# Designing a minibinder against an archaeal FilR1 domain protein

The target is the methanogenesis regulatory protein FilR1 middle domain-containing protein from Archaea.

Target sequence: MNTRDMLHLTACSDLRRNILISMIEQDKSLGDLREGLKISSTTALHALKELEKNNLTFQQKNKNYALTNIGRIITLKLVDFSNAAEVMRKHERFWLDHDISGIPEVMLENIGFLKDSSVIQINILDVVKTHDSYVNIVKNAKWIRGVSPIFSADYPIIFKDLVKNNVDIHLILTEAVFKKLIDTISLESFKILEKEYPLKVTVSNENLKVAFTVTDTFLSLGLFNNDGIYDISHDLICIDDRGIRWGIELFEYYQKKIEESNV

Starting binder: MLSEFKDNIKSPRELLTYLAAQNFAALMENGSDDEISEVFSDFSKEALDEGKRAVDKAQEEGISSLSPEEQKLLIRLGEAVTRASR

Here is the predicted structure of the unmutated complex.
Amino acid sequence: MNTRDMLHLTACSDLRRNILISMIEQDKSLGDLREGLKISSTTALHALKELEKNNLTFQQKNKNYALTNIGRIITLKLVDFSNAAEVMRKHERFWLDHDISGIPEVMLENIGFLKDSSVIQINILDVVKTHDSYVNIVKNAKWIRGVSPIFSADYPIIFKDLVKNNVDIHLILTEAVFKKLIDTISLESFKILEKEYPLKVTVSNENLKVAFTVTDTFLSLGLFNNDGIYDISHDLICIDDRGIRWGIELFEYYQKKIEESNV
Amino acid sequence: MLSEFKDNIKSPRELLTYLAAQNFAALMENGSDDEISEVFSDFSKEALDEGKRAVDKAQEEGISSLSPEEQKLLIRLGEAVTRASR
Repeated sequence: MNTRDMLHLTACSDLRRNILISMIEQDKSLGDLREGLKISSTTALHALKELEKNNLTFQQKNKNYALTNIGRIITLKLVDFSNAAEVMRKHERFWLDHDISGIPEVMLENIGFLKDSSVIQINILDVVKTHDSYVNIVKNAKWIRGVSPIFSADYPIIFKDLVKNNVDIHLILTEAVFKKLIDTISLESFKILEKEYPLKVTVSNENLKVAFTVTDTFLSLGLFNNDGIYDISHDLICIDDRGIRWGIELFEYYQKKIEESNV
Repeated sequence: MLSEFKDNIKSPRELLTYLAAQNFAALMENGSDDEISEVFSDFSKEALDEGKRAVDKAQEEGISSLSPEEQKLLIRLGEAVTRASR
């Protein structure tokens, strides 16, 4: 069986794909498949026969069906692709209208981790209230990691509140953003905060094409539009563990990238 | 309408629910019947009615009064508005 036939057998058949996915967590009886997929016994048995013929499933001694090693590996890829497709379908205009060049290929390969994300349009009249709520949420986090090419007048206030709560903070800022921060609070004040509190700022000498914050409770991702203007009216937000993990990995990518630049 | 909710937002989930509820309420109040039908074509009439009741509850008692199910519904409804607005 060639690769095209494998794809046709698994990804291109809703029925066979759904049978495979249904077995990722546990084996299934014929009755389980009939009821779970709302199909006839004849339909289920025909599909199972084709899957078994191609070494993707097998029947156990107890008559339940299970994935082979090949079937499990292929099905994990089908789930990942299905998750990525859902993220693309759910947020289609977000992905089309924004510059994603700040997201490395390895993170794009894992875009399915954002399956449970929300893209919410922020009314321009609500921007101030949204920022106030954001500050309130972030100051109660256990830790914060962020990358920002965008300066906010709220940053000095945020730092004072966050350090008083002893929040563990690591930010990657562009040179331009860092200079505006220092112009606002003074270098002396910043050095005192960085010395006395778990606050670290890493300065990037490169332009950054993403703006994001990840904490122990959420990820917020902002992007530039295709004209190079930061889009303040749309954020992608995750509150689930997979989205948070994706945000942590994106931060680690940027941290490593800057460290390699300095060598 | 676009009335302010009474309590402070305390969590990321409450922030999502707030933003989504504002978008949903604005469309339901200001949208034409054709717009509402198109934007919410994947939702039942009962789901829309539940969403309206959840907005009313949030306006009267605060976002924190909403159940997890009510919050999930409002987030889904607000996301539909966002997708339609380009």

All structures and outcomes here come from computed predictions, not measurements of binding.

## Trial 1

What does p.Glu4Arg + p.Thr82Gln do to the starting binder?

Predicted affinity is lower, so the starting design stays. Binder loop position 4 makes no lasting contact either way. In helix 4, Thr82 lies against target Val119, Ile120 and Gln121 and hydrogen-bonds to the Gln121 backbone. The longer Gln82 only bonds to the Val119 backbone, and binder Asn23 and Ser85 lose their bonds to target Gln121, suggesting a poorer fit along this strand.

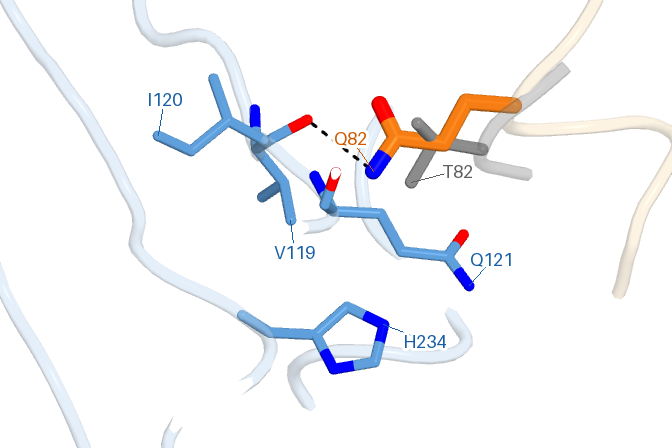
p.Thr82Gln near target Val119, Ile120 and Gln121, with the old side chain gray, the new one orange and target residues blue. Each close-up shows one of several predicted models, with close polar atoms joined by dashes; a bond that most other predictions lack is treated as absent in the text.

## Trial 2

How does p.Ser11Thr + p.Arg83Gln fare?

It is predicted to be advantageous, and both substitutions carry forward. Binder loop position 11 only grazes target Ile137, before and after. In helix 4, Arg83 brushes target Lys90 and Arg93, while Gln83 lightly contacts the stretch from Arg89 to Arg93. Removing a positive charge beside these basic residues may help, though neither substitution is tested alone.

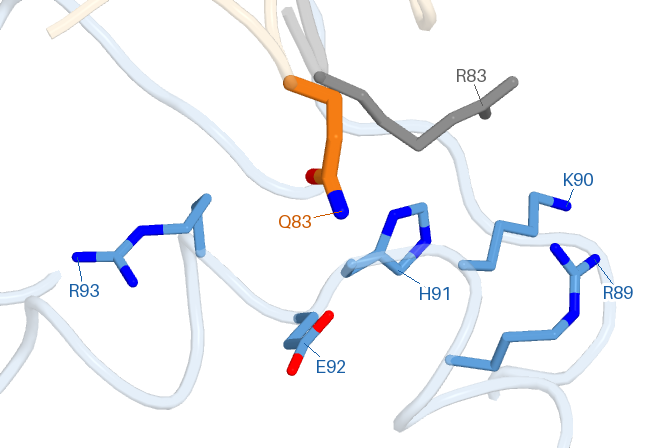
p.Arg83Gln beside target Arg89 through Arg93.

## Trial 3

What follows from p.Asn8Tyr + p.Glu79Ala?

Predicted affinity is much lower, and the trial 2 design remains. Tyr8 gives up the binder loop's faint contact with target Asn136. In helix 4, Glu79 rests against target Ser118 and hydrogen-bonds to it. Alanine has neither the reach nor the polar group for this, the likelier cause of the drop.

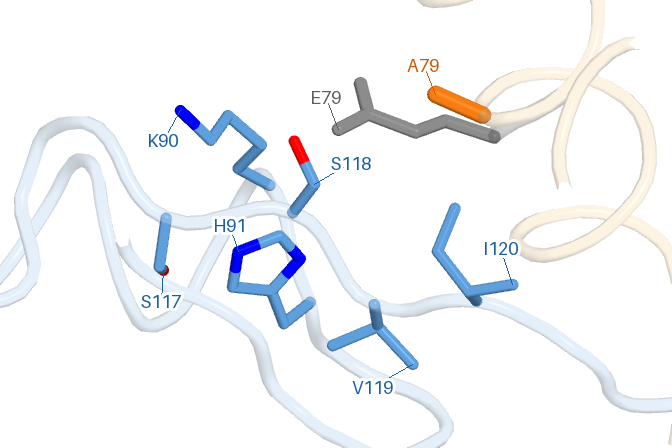
p.Glu79Ala near target Lys90, Ser118 and Val119.

## Trial 4

What is the effect of p.Ile9Trp + p.Leu16Tyr?

The pair is predicted to be severely damaging and is dropped. Binder Ile9, in a loop, sits against target Ser133, while Leu16 in helix 1 meets target Ser118 and Ile237. The aromatic replacements may be too bulky, but the variant has no reliable modelled position, so its contacts cannot be read.

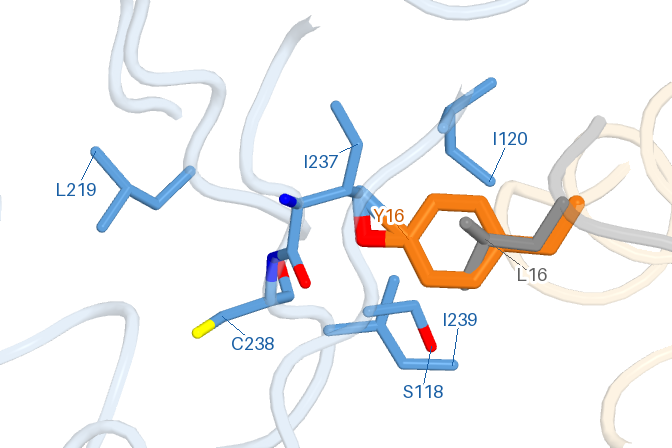
p.Leu16Tyr near target Ser118, Ile120, Ile237 and Ile239.

## Trial 5

How does helix 4 respond to p.Glu79Met + p.Thr82Asp + p.Ser85Tyr?

The variant is expected to be a far weaker binder and is discarded. The original side chains hydrogen-bond to the target, Glu79 to Ser118 and both Thr82 and Ser85 to Gln121. Methionine cannot replace a carboxylate, aspartate adds charge beside hydrophobic residues, and tyrosine is much larger than serine. Any could matter, since no dependable binding arrangement emerges.

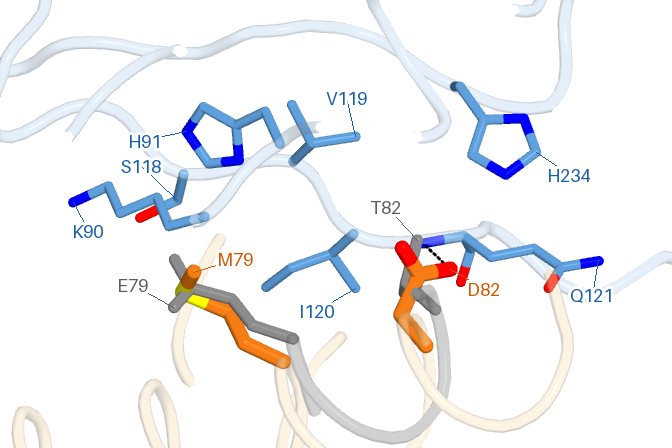
p.Glu79Met + p.Thr82Asp near target Ser118 through Gln121.

## Trial 6

What happens with p.Tyr18Trp + p.Thr82Val?

Predicted affinity falls, leaving the trial 2 design in place. In binder helix 1, Tyr18 skims target Asp126 and Lys129, whereas Trp18 leans on Asp126. Val82 preserves threonine's shape and packing but lacks its hydroxyl, and the bond to the target Gln121 backbone disappears. Binder Leu19 also leaves target Ile122. Either substitution could be responsible.

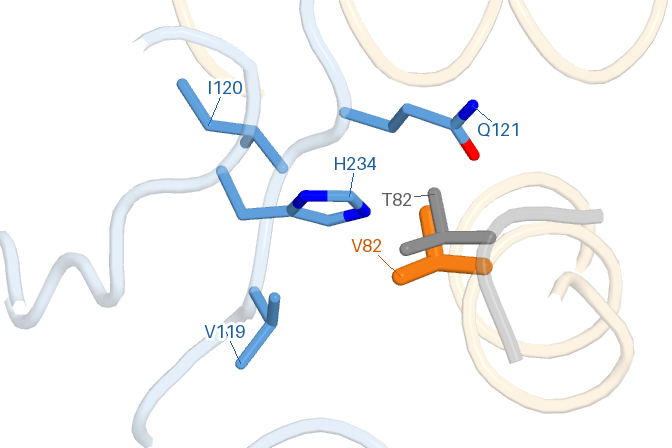
p.Thr82Val beside target Val119, Ile120 and Gln121.

## Trial 7

What does p.Leu19Tyr + p.Phe40Lys + p.Glu79Asp bring?

This is expected to be a stronger binder and becomes the best design so far. In helix 1, Tyr19 keeps leucine's contacts with target Ile120 and Ile122 and adds a hydrogen bond to Thr130, combining a hydrophobic ring with a polar tip. The shorter Asp79 retains the bond to target Ser118 and adds one to the Val119 backbone. Binder Thr82 shifts its bond from target Gln121 to Val119. Position 40, in helix 2, stays off the interface. The new bonds plausibly contribute, but credit cannot be divided.

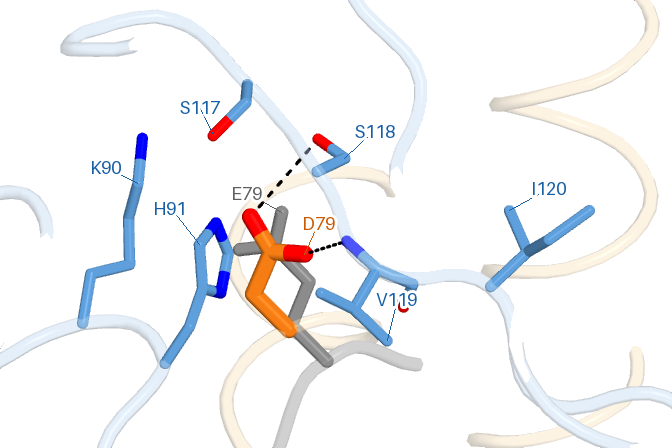
p.Glu79Asp near target Lys90, Ser118 and Val119.

## Trial 8

Where does p.Thr11Ile + p.Tyr19Leu lead?

Predicted affinity is far lower, so the trial 7 design stands. Binder Thr11 has only glancing contact with target Ile137, while Leu19 cannot supply tyrosine's bond to target Thr130. The modelled placement is too uncertain to interpret. Earlier designs accommodate Leu19, so that reversal may not explain the whole loss.

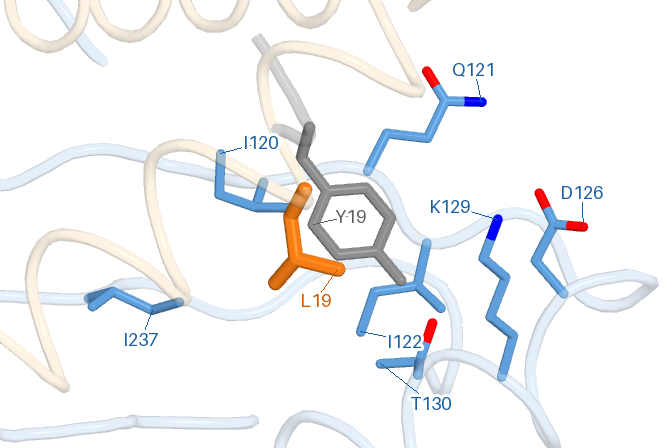
p.Tyr19Leu near target Ile120, Ile122 and Thr130.

## Trial 9

How does p.Thr82Leu + p.Arg86Gln compare with the best design so far?

Predicted affinity is higher, and both substitutions are kept. Arg86, at the binder's C-terminus, sits near the like-charged target Arg93. Neutral Gln86 instead nestles against target Glu92 and Arg93 and hydrogen-bonds to their backbones. Leu82 loses threonine's bond to target Val119 and makes only light contact, while binder Tyr18 gains a bond to target Asp126. Exchanging repulsion for hydrogen bonds at position 86 is the likeliest benefit, though it is not isolated.

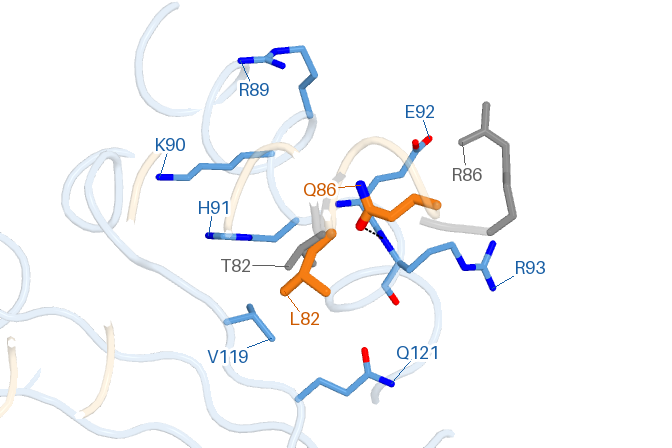
p.Thr82Leu + p.Arg86Gln near target Val119, Gln121, Glu92 and Arg93, with the old binder laid onto the new pose.

## Trial 10

What comes of p.Lys10Glu + p.Arg13Lys + p.Ile75Tyr?

The combination is predicted to be strongly damaging and is set aside. Binder Glu10, in the loop, meets target Asn136 more closely than lysine does, and Lys13 in helix 1 keeps arginine's contact with target Ile239. In helix 4, Tyr75 loses isoleucine's slight touch on target Ser118. Nearby Asp79 loses both its bond to Ser118 and its salt bridge with target Lys90, so the harm may be indirect.

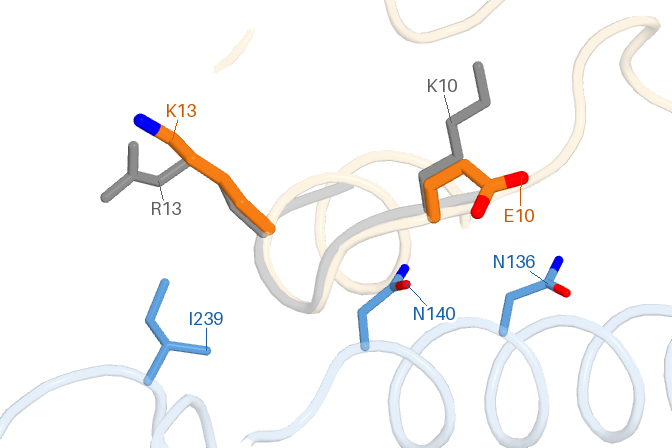
p.Lys10Glu + p.Arg13Lys near target Asn136, Asn140 and Ile239.

## Trial 11

What does p.Ser3Pro + p.Gln22His + p.Gln86Arg do?

A weaker binder is expected, and the trial 9 design is retained. Binder loop position 3 has no stable contact in either form. In helix 1, His22 loses glutamine's hydrogen bond to target Asp126. Arg86 forfeits the backbone bonds to target Glu92 and Arg93 and returns positive charge to a basic patch. This agrees with trial 9, although His22 may share the blame.

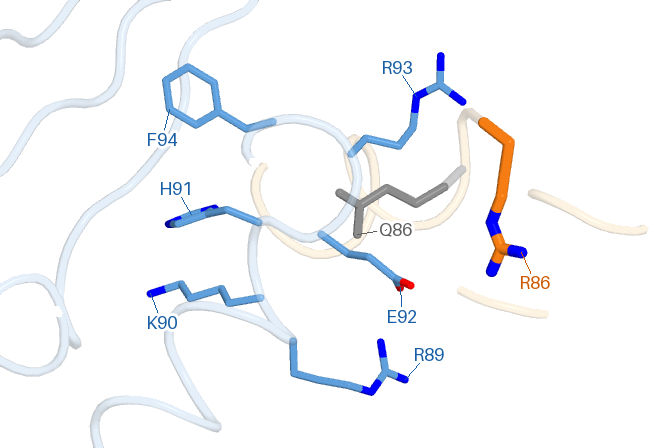
p.Gln86Arg beside target Glu92 and Arg93.

## Trial 12

How does the binder respond to p.Lys6Asn + p.Arg13Gln?

The pair is predicted to be tolerated, with no clear gain, and is not adopted. Binder loop position 6 stays out of contact. Gln13 lies against target Ile239 as arginine does, suggesting that this contact uses the side chain's carbon stem and needs no charge.

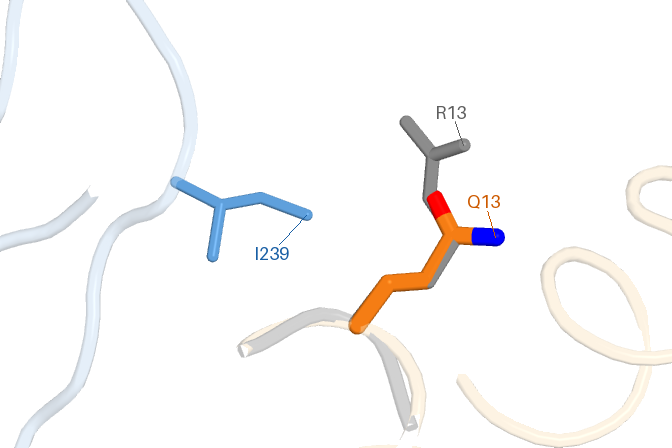
p.Arg13Gln beside target Ile239.

## Trial 13

What results from p.Asp7Ile + p.Lys10Leu + p.Gln86Asn?

Predicted affinity drops sharply, and nothing carries forward. Binder Asp7 bonds through its backbone to target Lys129, and Lys10 grazes target Asn136 and Ile137. Making both hydrophobic could disturb their loop, while Asn86 may be too short for glutamine's bonds to target Glu92 and Arg93. Without a trustworthy modelled complex, these remain guesses.

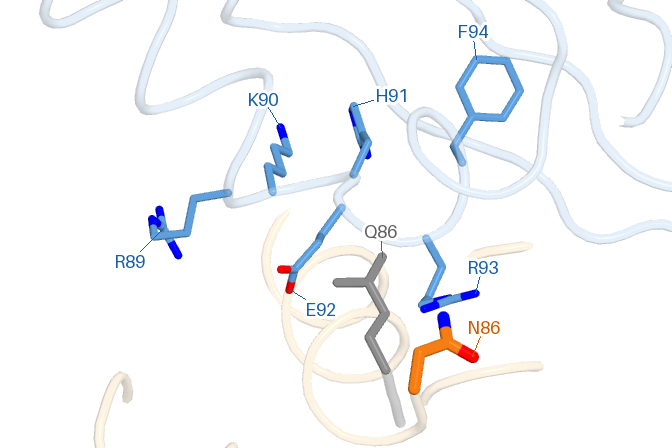
p.Gln86Asn near target Glu92 and Arg93, with the variant laid onto the earlier design's pose.

## Trial 14

What is the outcome of p.Ile9Phe + p.Tyr19Leu + p.Leu82Ala?

This is expected to be a weaker binder and is not kept. Binder Phe9 still meets target Ser133, but its backbone bond moves there from Asn136. Leu19 loses the bond to target Thr130 and contact with Ile122, while Ala82 settles against target Val119. The whole binder shifts, pulling Pro12 and Leu16 off target Ile239 and breaking Tyr18's bond to target Asp126. Tyr19 may help hold helix 1 in place, though the other substitutions could also drive the shift.

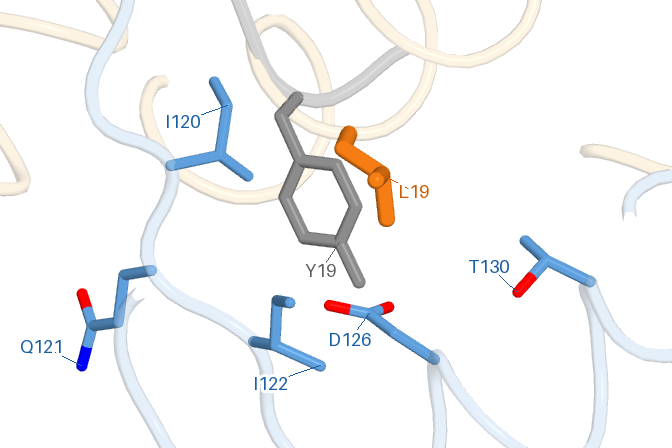
p.Tyr19Leu near target Ile120, Ile122, Asp126 and Thr130.

## Trial 15

What effect has p.Glu29Ala + p.Ser37Ala?

Predicted affinity is essentially unchanged, so the best design so far stays. These positions, in binder helices 1 and 2, have no lasting target contact before or after. Binder Gln22 loses its bond to target Asp126 without evident cost, suggesting that this bond is dispensable.

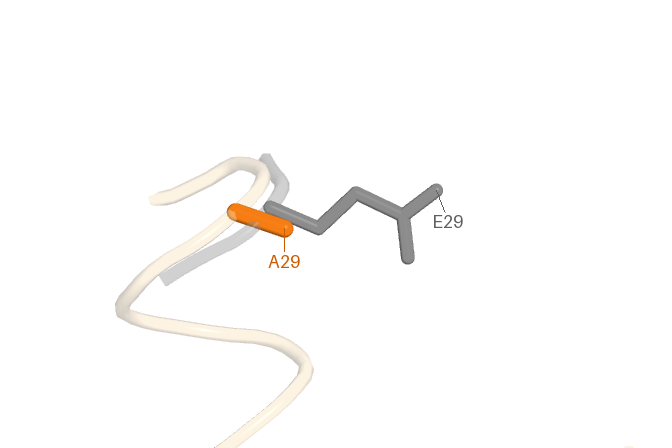
p.Glu29Ala, with no target residue close enough to be drawn.

## The final design and what the target wants

The best design overall comes from trial 9 and carries p.Ser11Thr + p.Leu19Tyr + p.Phe40Lys + p.Glu79Asp + p.Thr82Leu + p.Arg83Gln + p.Arg86Gln. Its interface is confidently modelled, and its predicted affinity is far higher than the starting binder's.

Final sequence: MLSEFKDNIKTPRELLTYYAAQNFAALMENGSDDEISEVKSDFSKEALDEGKRAVDKAQEEGISSLSPEEQKLLIRLGDAVLQASQ

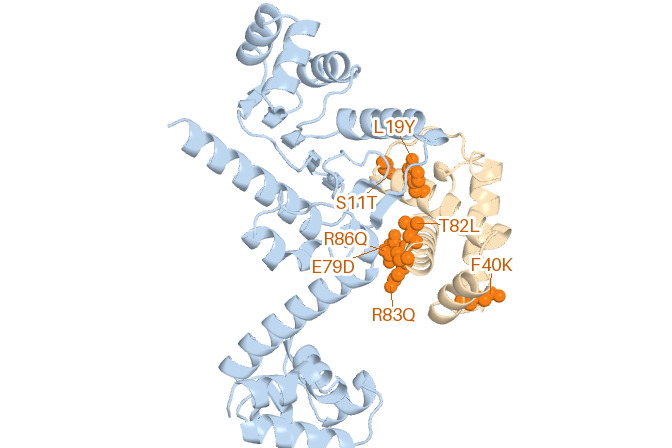
The final complex, with the target pale blue, the binder pale orange and side chains that differ from the start as orange spheres.

The predictions favor a hydrophobic face on binder helix 1 and the preceding loop. Ile9 meets target Ser133, while Pro12, Leu15 and Leu16 cover a surface including target Ile137, Phe218, Ile237 and Ile239. Binder Tyr19 suits target Ile120 and Ile122 while bonding to Thr130, and binder Tyr18 bonds to target Asp126. Position 13 accepts arginine or glutamine.

At the binder's other end, the predictions favor a carboxylate at 79, for target Ser118 and Lys90, and neutral glutamines at 83 and 86, beside target Lys90 through Arg93. Position 82 is unresolved, as leucine appears in an improved design while making little contact.

Since the substitutions are tested in groups, the cautions are provisional: avoid bulky aromatics at binder positions 9 and 16, leucine in place of Tyr19, nonpolar residues at 79, and positive charge facing target Arg93.